Researcher: A loop tyrosine stands out on this target, a YdhG-like domain-containing protein from Bacteroidota: each heavy-chain CDR of the starting antibody Fv reaches it.

The target sequence is: MMGPVKFSTVNEYIGTFSGIQKKRLQELRRIVKQAAPAKATEVISYNMPALKGNKVLVYYAAYPKHIGFYPTGSPVKVFAAALKNYKTSKGTIQFSLEEPLPAELIKEIVAYRIKEDSAILPSKKKAGSKK

The starting Fv is: VH: EVQLVQSGAEVKKPGSSVKVSCKASGGTFDTGTISWVRQAPGQGLEWMGVILPILDAKNYAQKFQGRVTITADESTSTAYMELSSLRSEDTAVYYCARIDGQYTWFQSWGQGTLVTVSS VL: NFMLTQPHSVSESPGKTVTISCTRSSGSIGSFYVQWYQQRPGSAPTTVIYEDNKRPSGVPDRFSGSIDSSSNSASLTISGLKTEDEADYYCQSYGIGFGYKVFGGGTKLTVL

The predicted pose of the binder on its target:
């Protein structure tokens, strides 16, 4: 755990915030959990809340004026058109604290990450099951 | 063990910018953090900011927000710090320092880069 | 954010014990890890204490760290003081947000 504070749960992380930062973190957590696969777990990684399937699907963190959302893999490129009005970099999406989070877009991004994470496992099509 | 090798000393005029490099070897570059820490002559250590290359996650000390830019190039395992609008007070040794993986303390420091700002 | 305040200098004789304090101006010292760094003249810093009271490999057990919640401070204690311990010492802790760090002002240890 690479972290500035002595905590190990998302509850503890969110508990260190107040006001609009806490409100947006709680909102984002809810959205991410709603999209999560049944076996996904919440963890702290790089001292940030994260949702973990086989690998970490997404990370998020609060900043003074925004929420940083780190969907790993390729979603920033794949969702570029839908993200055109958000500040982004190769691995980050920023959401303003002043506006409600784009719940449906975030759920789509998490779903895409679930699909990428599932590609680590064998597909249901097996070699020898056909010609 | 990761080794950090920084670019050489620079002399700059006030109002210009400087970009210092920090090349990492001997470990996995993108999963550790690189911080930049400066030390003016006879003064203490001052944290400037940090990057985690695998996420492109960054943060800066408030004092330097707007003047400092920290970047990383994964293909060359090199981090960069650029400080703009230089003043004589920016004369310092600039260190890069790395925390490997999910550790909590600096395991490696670069040798330091002296930047002198004078007219 | 916050400041970490250290004495400017301390001095003590070889064989004795010295304690360097590090006081946090806001937020609880006990909620954040404290690291301690040693810096000799002309050299980059090295870690002597991490996570409040742990030593990296190669650091002698005469170096120890502690936290005092009542004074909102951390301390570095060096027992059996040797002339080679003469150096500057910095505490470092964390604020809220990704990777945010603050160093103390530093303490010059003189071994007389």
């Amino acid at each position: 755990m690479m972290g500035p504070v002595k905590f190990s749960t998302v509850n503890e992380y969110i508990g260190t915030f107040s006001g609009i930062q806490k409100k947006r973190l709680q909102e984002l957590r809810r959205i991410v959990k709603q999209a999560a696969p049944a076996k996904a777990t919440e963890v702290i990684s790089y001292n940030m809340p994260a949702l973990k399937g086989n690998k970490v699907l997404v990370y998020y963190a609060a900043y003074p004026k925004h929420i940083g959302f780190y969907p790993t893999g390729s979603p920033v490129k794949v969702f570029a058109a839908a993200l055109k009005n958000y500040k982004t970099s190769k691995g980050t999406i920023q959401f303003s604290l002043e506006e409600p989070l784009p719940a449906e877009l975030i759920k789509e991004i998490v779903a895409y990450r679930i699909k990428e994470d599932s590609a680590i496992l064998p597909s249901k099509k097996k070699a020898g099951s056909k010609k | 063990e990761v080794q950090l090798v920084q670019s050489g000393a620079e002399v700059k005029k006030p109002g210009s910018s400087v970009k210092v490099s920090c090349k990492a070897s001997g470990g996995t570059f993108d999963t550790g953090t690189i911080s930049w820490v400066r030390q003016a002559p006879g003064q203490g250590l001052e944290w400037m900011g940090v990057i985690l290359p695998i996420l492109d996650a960054k943060n800066y000390a408030q004092k330097f927000q707007g003047r400092v830019t920290i970047t990383a190039d994964e293909s060359t395992s090199t981090a960069y710090m650029e400080l703009s609008s230089l003043r004589s007070e920016d004369t310092a040794v600039y260190y890069c320092a790395r925390i490997d993986g999910q550790y909590t303390w600096f395991q490696s420091w670069g040798q330091g880069t002296l930047v002198t700002v004078s007219s | 954010n916050f400041m970490l305040t250290q004495p400017h200098s301390v001095s003590e004789s070889p064989g004795k014990t010295v304690t360097i304090s590090c006081t946090r101006s806001s937020g609880s010292i006990g909620s954040f890890y404290v690291q301690w760094y040693q810096q000799r003249p002309g050299s980059a810093p090295t870690t002597v204490i991490y996570e409040d009271n742990k030593r990296p490999s190669g650091v002698p057990d005469r170096f120890s760290g502690s936290i005092d919640s009542s004074s909102n401070s951390a301390s570095l204690t060096i027992s059996g003081l040797k002339t080679e311990d003469e150096a500057d010492y910095y505490c470092q802790s964390y604020g809220i947000g990704f990777g945010y760090k603050v160093f103390g002002g530093g303490t010059k240890l003189t071994v007389l």

Modeller: That is target Y46. The structures here are computed, so every binding effect is a prediction rather than a measurement. HC and LC mark the binder's heavy and light chains, each numbered sequentially. Each mutant is made from, and compared with, the template, the best design so far.

Researcher: How does HC N59I stack up against the template?

Modeller: Roughly level in predicted binding, so the template stays. In CDR-H2, asparagine only grazes target Y63, while isoleucine rests against it. However, HC Q102 loses its hydrogen bond to target S45 and its packing with Y46, which may cancel the hydrophobic gain.

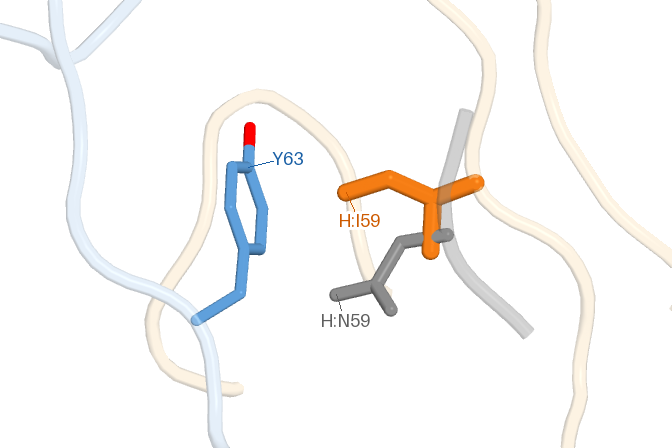
HC N59I beside target Y63, with the old side chain gray, the new one orange and the target blue. Throughout, dashed lines are the polar contacts of just the one model drawn; some don't hold up in repeat predictions, and the text doesn't count them.

Researcher: Briefly, LC Y94G and binding?

Modeller: No predicted effect, and the edit is not kept. This CDR-L3 tyrosine lies against target P4, whereas glycine makes no lasting contact. HC Q102 gains packing with target S45, so either that compensates or the ring contributes little.

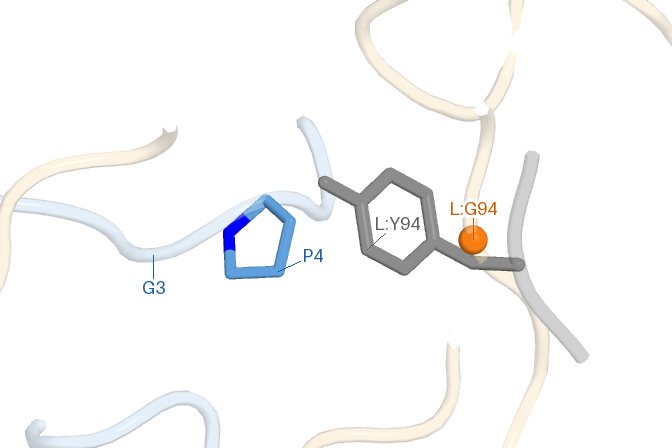
LC Y94G with target G3 and P4.

Researcher: What is the expected outcome of HC L55H?

Modeller: Likely much impaired relative to the template, so leucine stays. Both side chains sit against target Y59 and Y70 from CDR-H2. The mutant even adds a backbone hydrogen bond to target T92, and HC D56 packs against target S89. The contacts don't explain the drop; perhaps a flat, rigid ring fits beside these tyrosines less well than branched, aliphatic leucine.

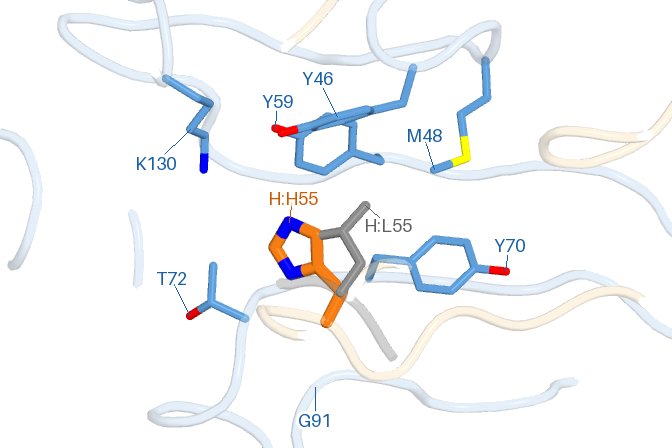
HC L55H among target residues including Y46, Y59 and Y70.

Researcher: Is binding gained or reduced with HC L52F?

Modeller: Reduced, by prediction, so the edit is dropped. This CDR-H2 position leans on target Y46 before and after. Since phenylalanine is also hydrophobic, the preference for leucine probably reflects size and shape.

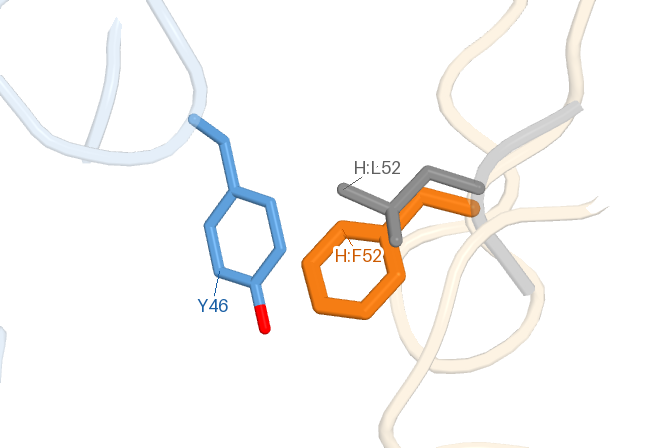
HC L52F with target Y46.

Researcher: Does the HC A57F mutant hold onto the target as well as before?

Modeller: No, it is predicted to hold on far less well, and alanine remains. Its methyl group in CDR-H2 nestles against target Y70, while phenylalanine only brushes Y63 and Y70. The pose shifts: HC T33 meets target Y46, and HC D56 loses its hydrogen bond to target S89. There seems to be no room for a ring.

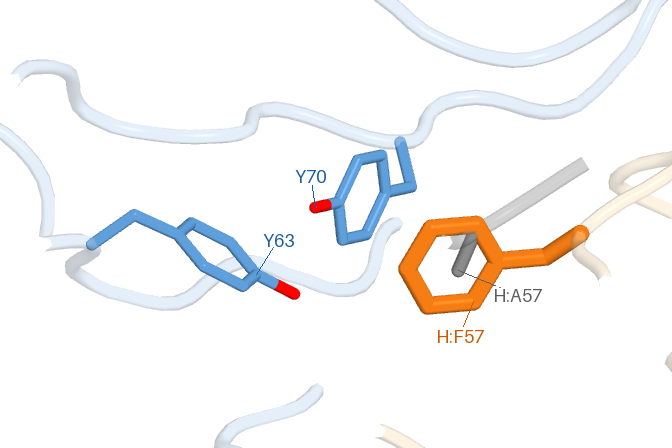
HC A57F with target Y63 and Y70.

Researcher: Where does HC Y103G stand against the template?

Modeller: Ahead of it in predicted binding, so this mutant becomes the template. Neither residue at this CDR-H3 position keeps a contact with the target, but neighboring HC Q102 gains packing with target S45. Glycine's small size and backbone freedom may let the loop settle better.

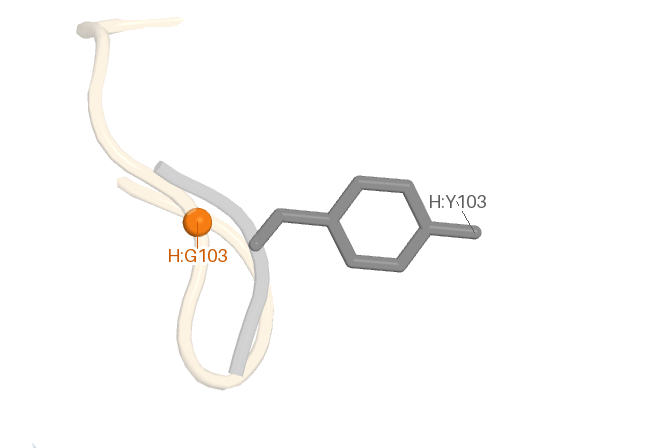
HC Y103G, with no target residue near enough to draw.

Researcher: In short, what does HC T104Q do to binding?

Modeller: Nothing appreciable in the prediction, so threonine stays. It skims target G3 and P4 from CDR-H3, and glutamine skims only G3. LC I96 picks up contact with target Y63, but the longer polar side chain itself finds no firm partner.

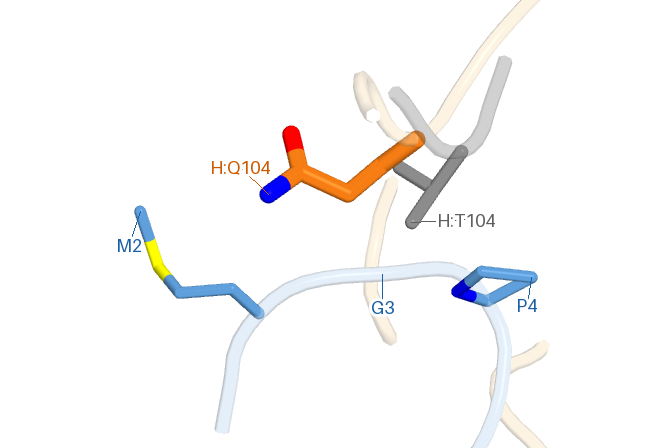
HC T104Q with target M2, G3 and P4.

Researcher: What should we expect from HC L55F?

Modeller: Much weaker predicted binding, so the template is unchanged. Leucine in this template rests on target Y59. Phenylalanine reaches target Y46, Y59 and T72 and forms a backbone-to-backbone hydrogen bond with G91. Elsewhere, HC T104 gains packing with target P4, and HC Q102 loses it with target S45. As with histidine, a ring seems to fit poorly despite the added contacts.

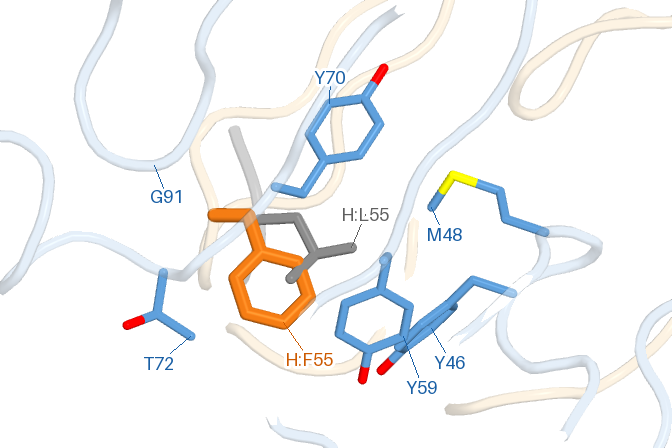
HC L55F among target residues including Y46, Y59, T72 and G91.

Researcher: Does LC Y33W raise or lower binding?

Modeller: Neither; modelled binding is unchanged, and tyrosine is retained. In CDR-L1, both residues lie against target P4 and K6 and share a backbone hydrogen bond with P4. Tryptophan adds a hydrogen bond to the backbone of target G3, which may merely replace one to water.

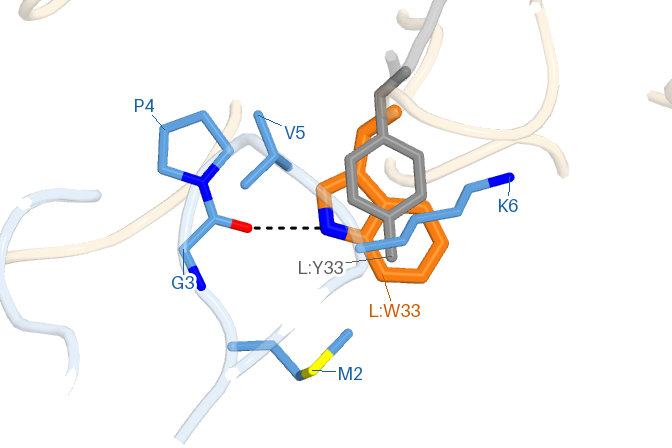
LC Y33W alongside target M2 through K6.

Researcher: Does the LC G30W mutant keep its grip?

Modeller: No, its predicted grip is weaker, so glycine stays. The backbone hydrogen bond from this CDR-L1 position to target K6 survives, but the indole adds no contact, and HC Q102 no longer packs against target S45. The loop may prefer a conformation that glycine adopts more easily.

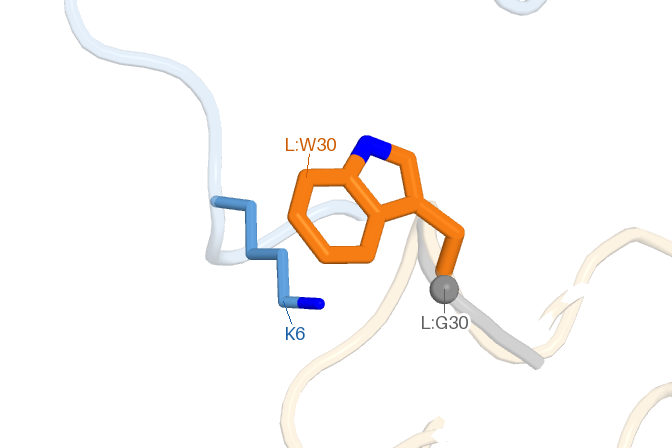
LC G30W with target K6.

Researcher: How does HC I54F compare with the template?

Modeller: It comes out ahead in the prediction, and joins HC Y103G in the template. Isoleucine in CDR-H2 hardly reaches target Y46, whereas phenylalanine packs against both Y46 and Y59. The larger aromatic side chain plausibly fills space left open beside those rings.

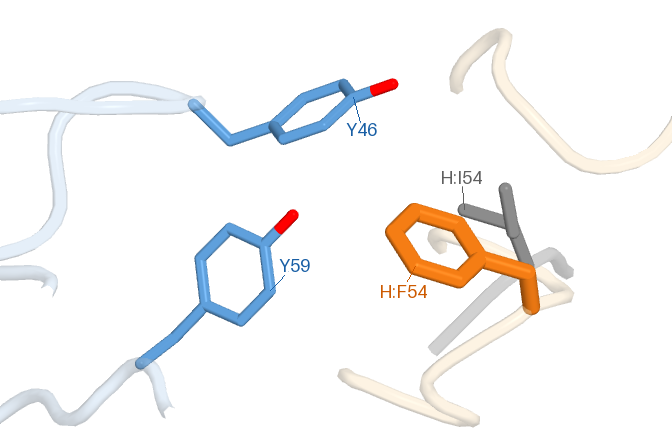
HC I54F with target Y46 and Y59.

Researcher: Briefly, the effect of LC G97Y?

Modeller: It improves predicted binding and is carried into the template. Glycine in CDR-L3 only grazes target A62. Tyrosine lies against target F17, A62, Y63 and P64 and hydrogen-bonds to Q21. It probably suits this patch because the ring covers nonpolar surface while the hydroxyl can engage a polar partner.

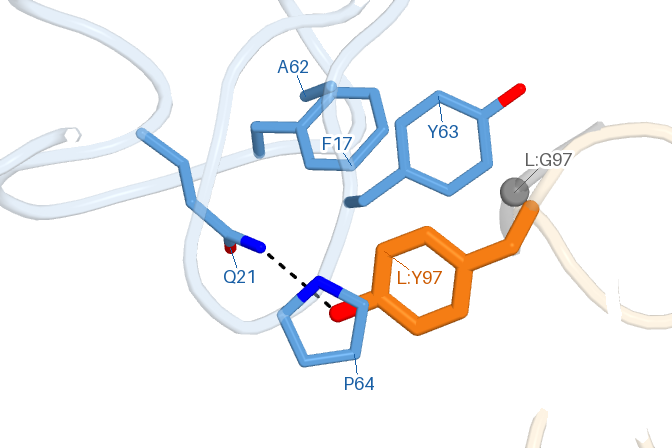
LC G97Y with target F17, Q21, A62, Y63 and P64.

Researcher: What is the expected result of HC T31N?

Modeller: Likely comparable to the template, which stays as it is. This CDR-H1 residue hydrogen-bonds to target Y46 through its backbone either way, which may be why exchanging small polar side chains matters little.

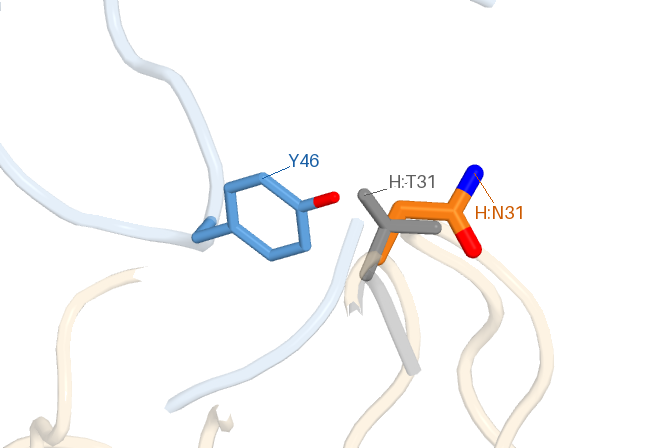
HC T31N with target Y46.

Researcher: Does HC L52T sacrifice binding strength?

Modeller: Yes, predicted strength falls, and leucine is kept. Threonine still meets target Y46, and HC Q102 gains contact with target M1, but a shorter, more polar side chain probably covers the tyrosine less well. Together with HC L52F, this suggests a space sized for leucine.

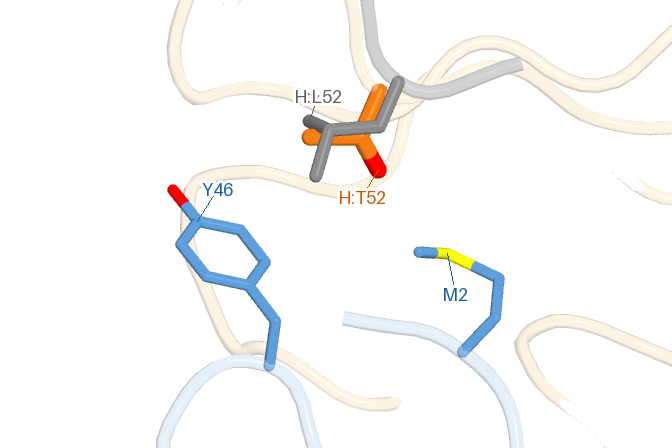
HC L52T with target M2 and Y46.

Researcher: Which design is best overall?

Modeller: The one carrying HC Y103G, HC I54F and LC G97Y. It is predicted to bind far better than the start, with a confidently modelled interface.

Its sequence is: VH: EVQLVQSGAEVKKPGSSVKVSCKASGGTFDTGTISWVRQAPGQGLEWMGVILPFLDAKNYAQKFQGRVTITADESTSTAYMELSSLRSEDTAVYYCARIDGQGTWFQSWGQGTLVTVSS VL: NFMLTQPHSVSESPGKTVTISCTRSSGSIGSFYVQWYQQRPGSAPTTVIYEDNKRPSGVPDRFSGSIDSSSNSASLTISGLKTEDEADYYCQSYGIYFGYKVFGGGTKLTVL

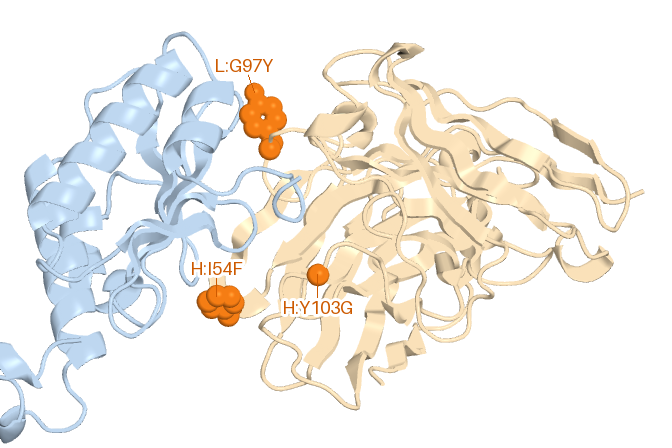
The whole final complex, with the target pale blue, the binder pale orange and side chains that differ from the start as orange spheres.

Researcher: What does this target want from a binder?

Modeller: The predictions favor a closely fitted, hydrophobic CDR-H2 against target Y46, Y59 and Y70: leucine at HC 52 and 55, phenylalanine at HC 54 and a small residue at HC 57. On target F17 and Y63 they favor a nonpolar CDR-L3 surface, with LC I96 and F98 flanking a tyrosine at LC 97 that also reaches target Q21.

Polar contacts surround these patches, though no edit tests their side chains directly: HC D56 with target S89, HC Q102 with target S45, and salt bridges from HC E74 to target K90 and LC D52 to target K6. Glycine is favored at HC 103 and LC 30, while HC 31, 59 and 104 and LC 33 and 94 tolerate the edits tried.

The predictions disfavor rings at HC 52, 55 and 57, threonine at HC 52 and tryptophan at LC 30. Added aromatic bulk appears to pay where it reaches uncovered target surface, and to cost where a CDR-H2 side chain already fits snugly.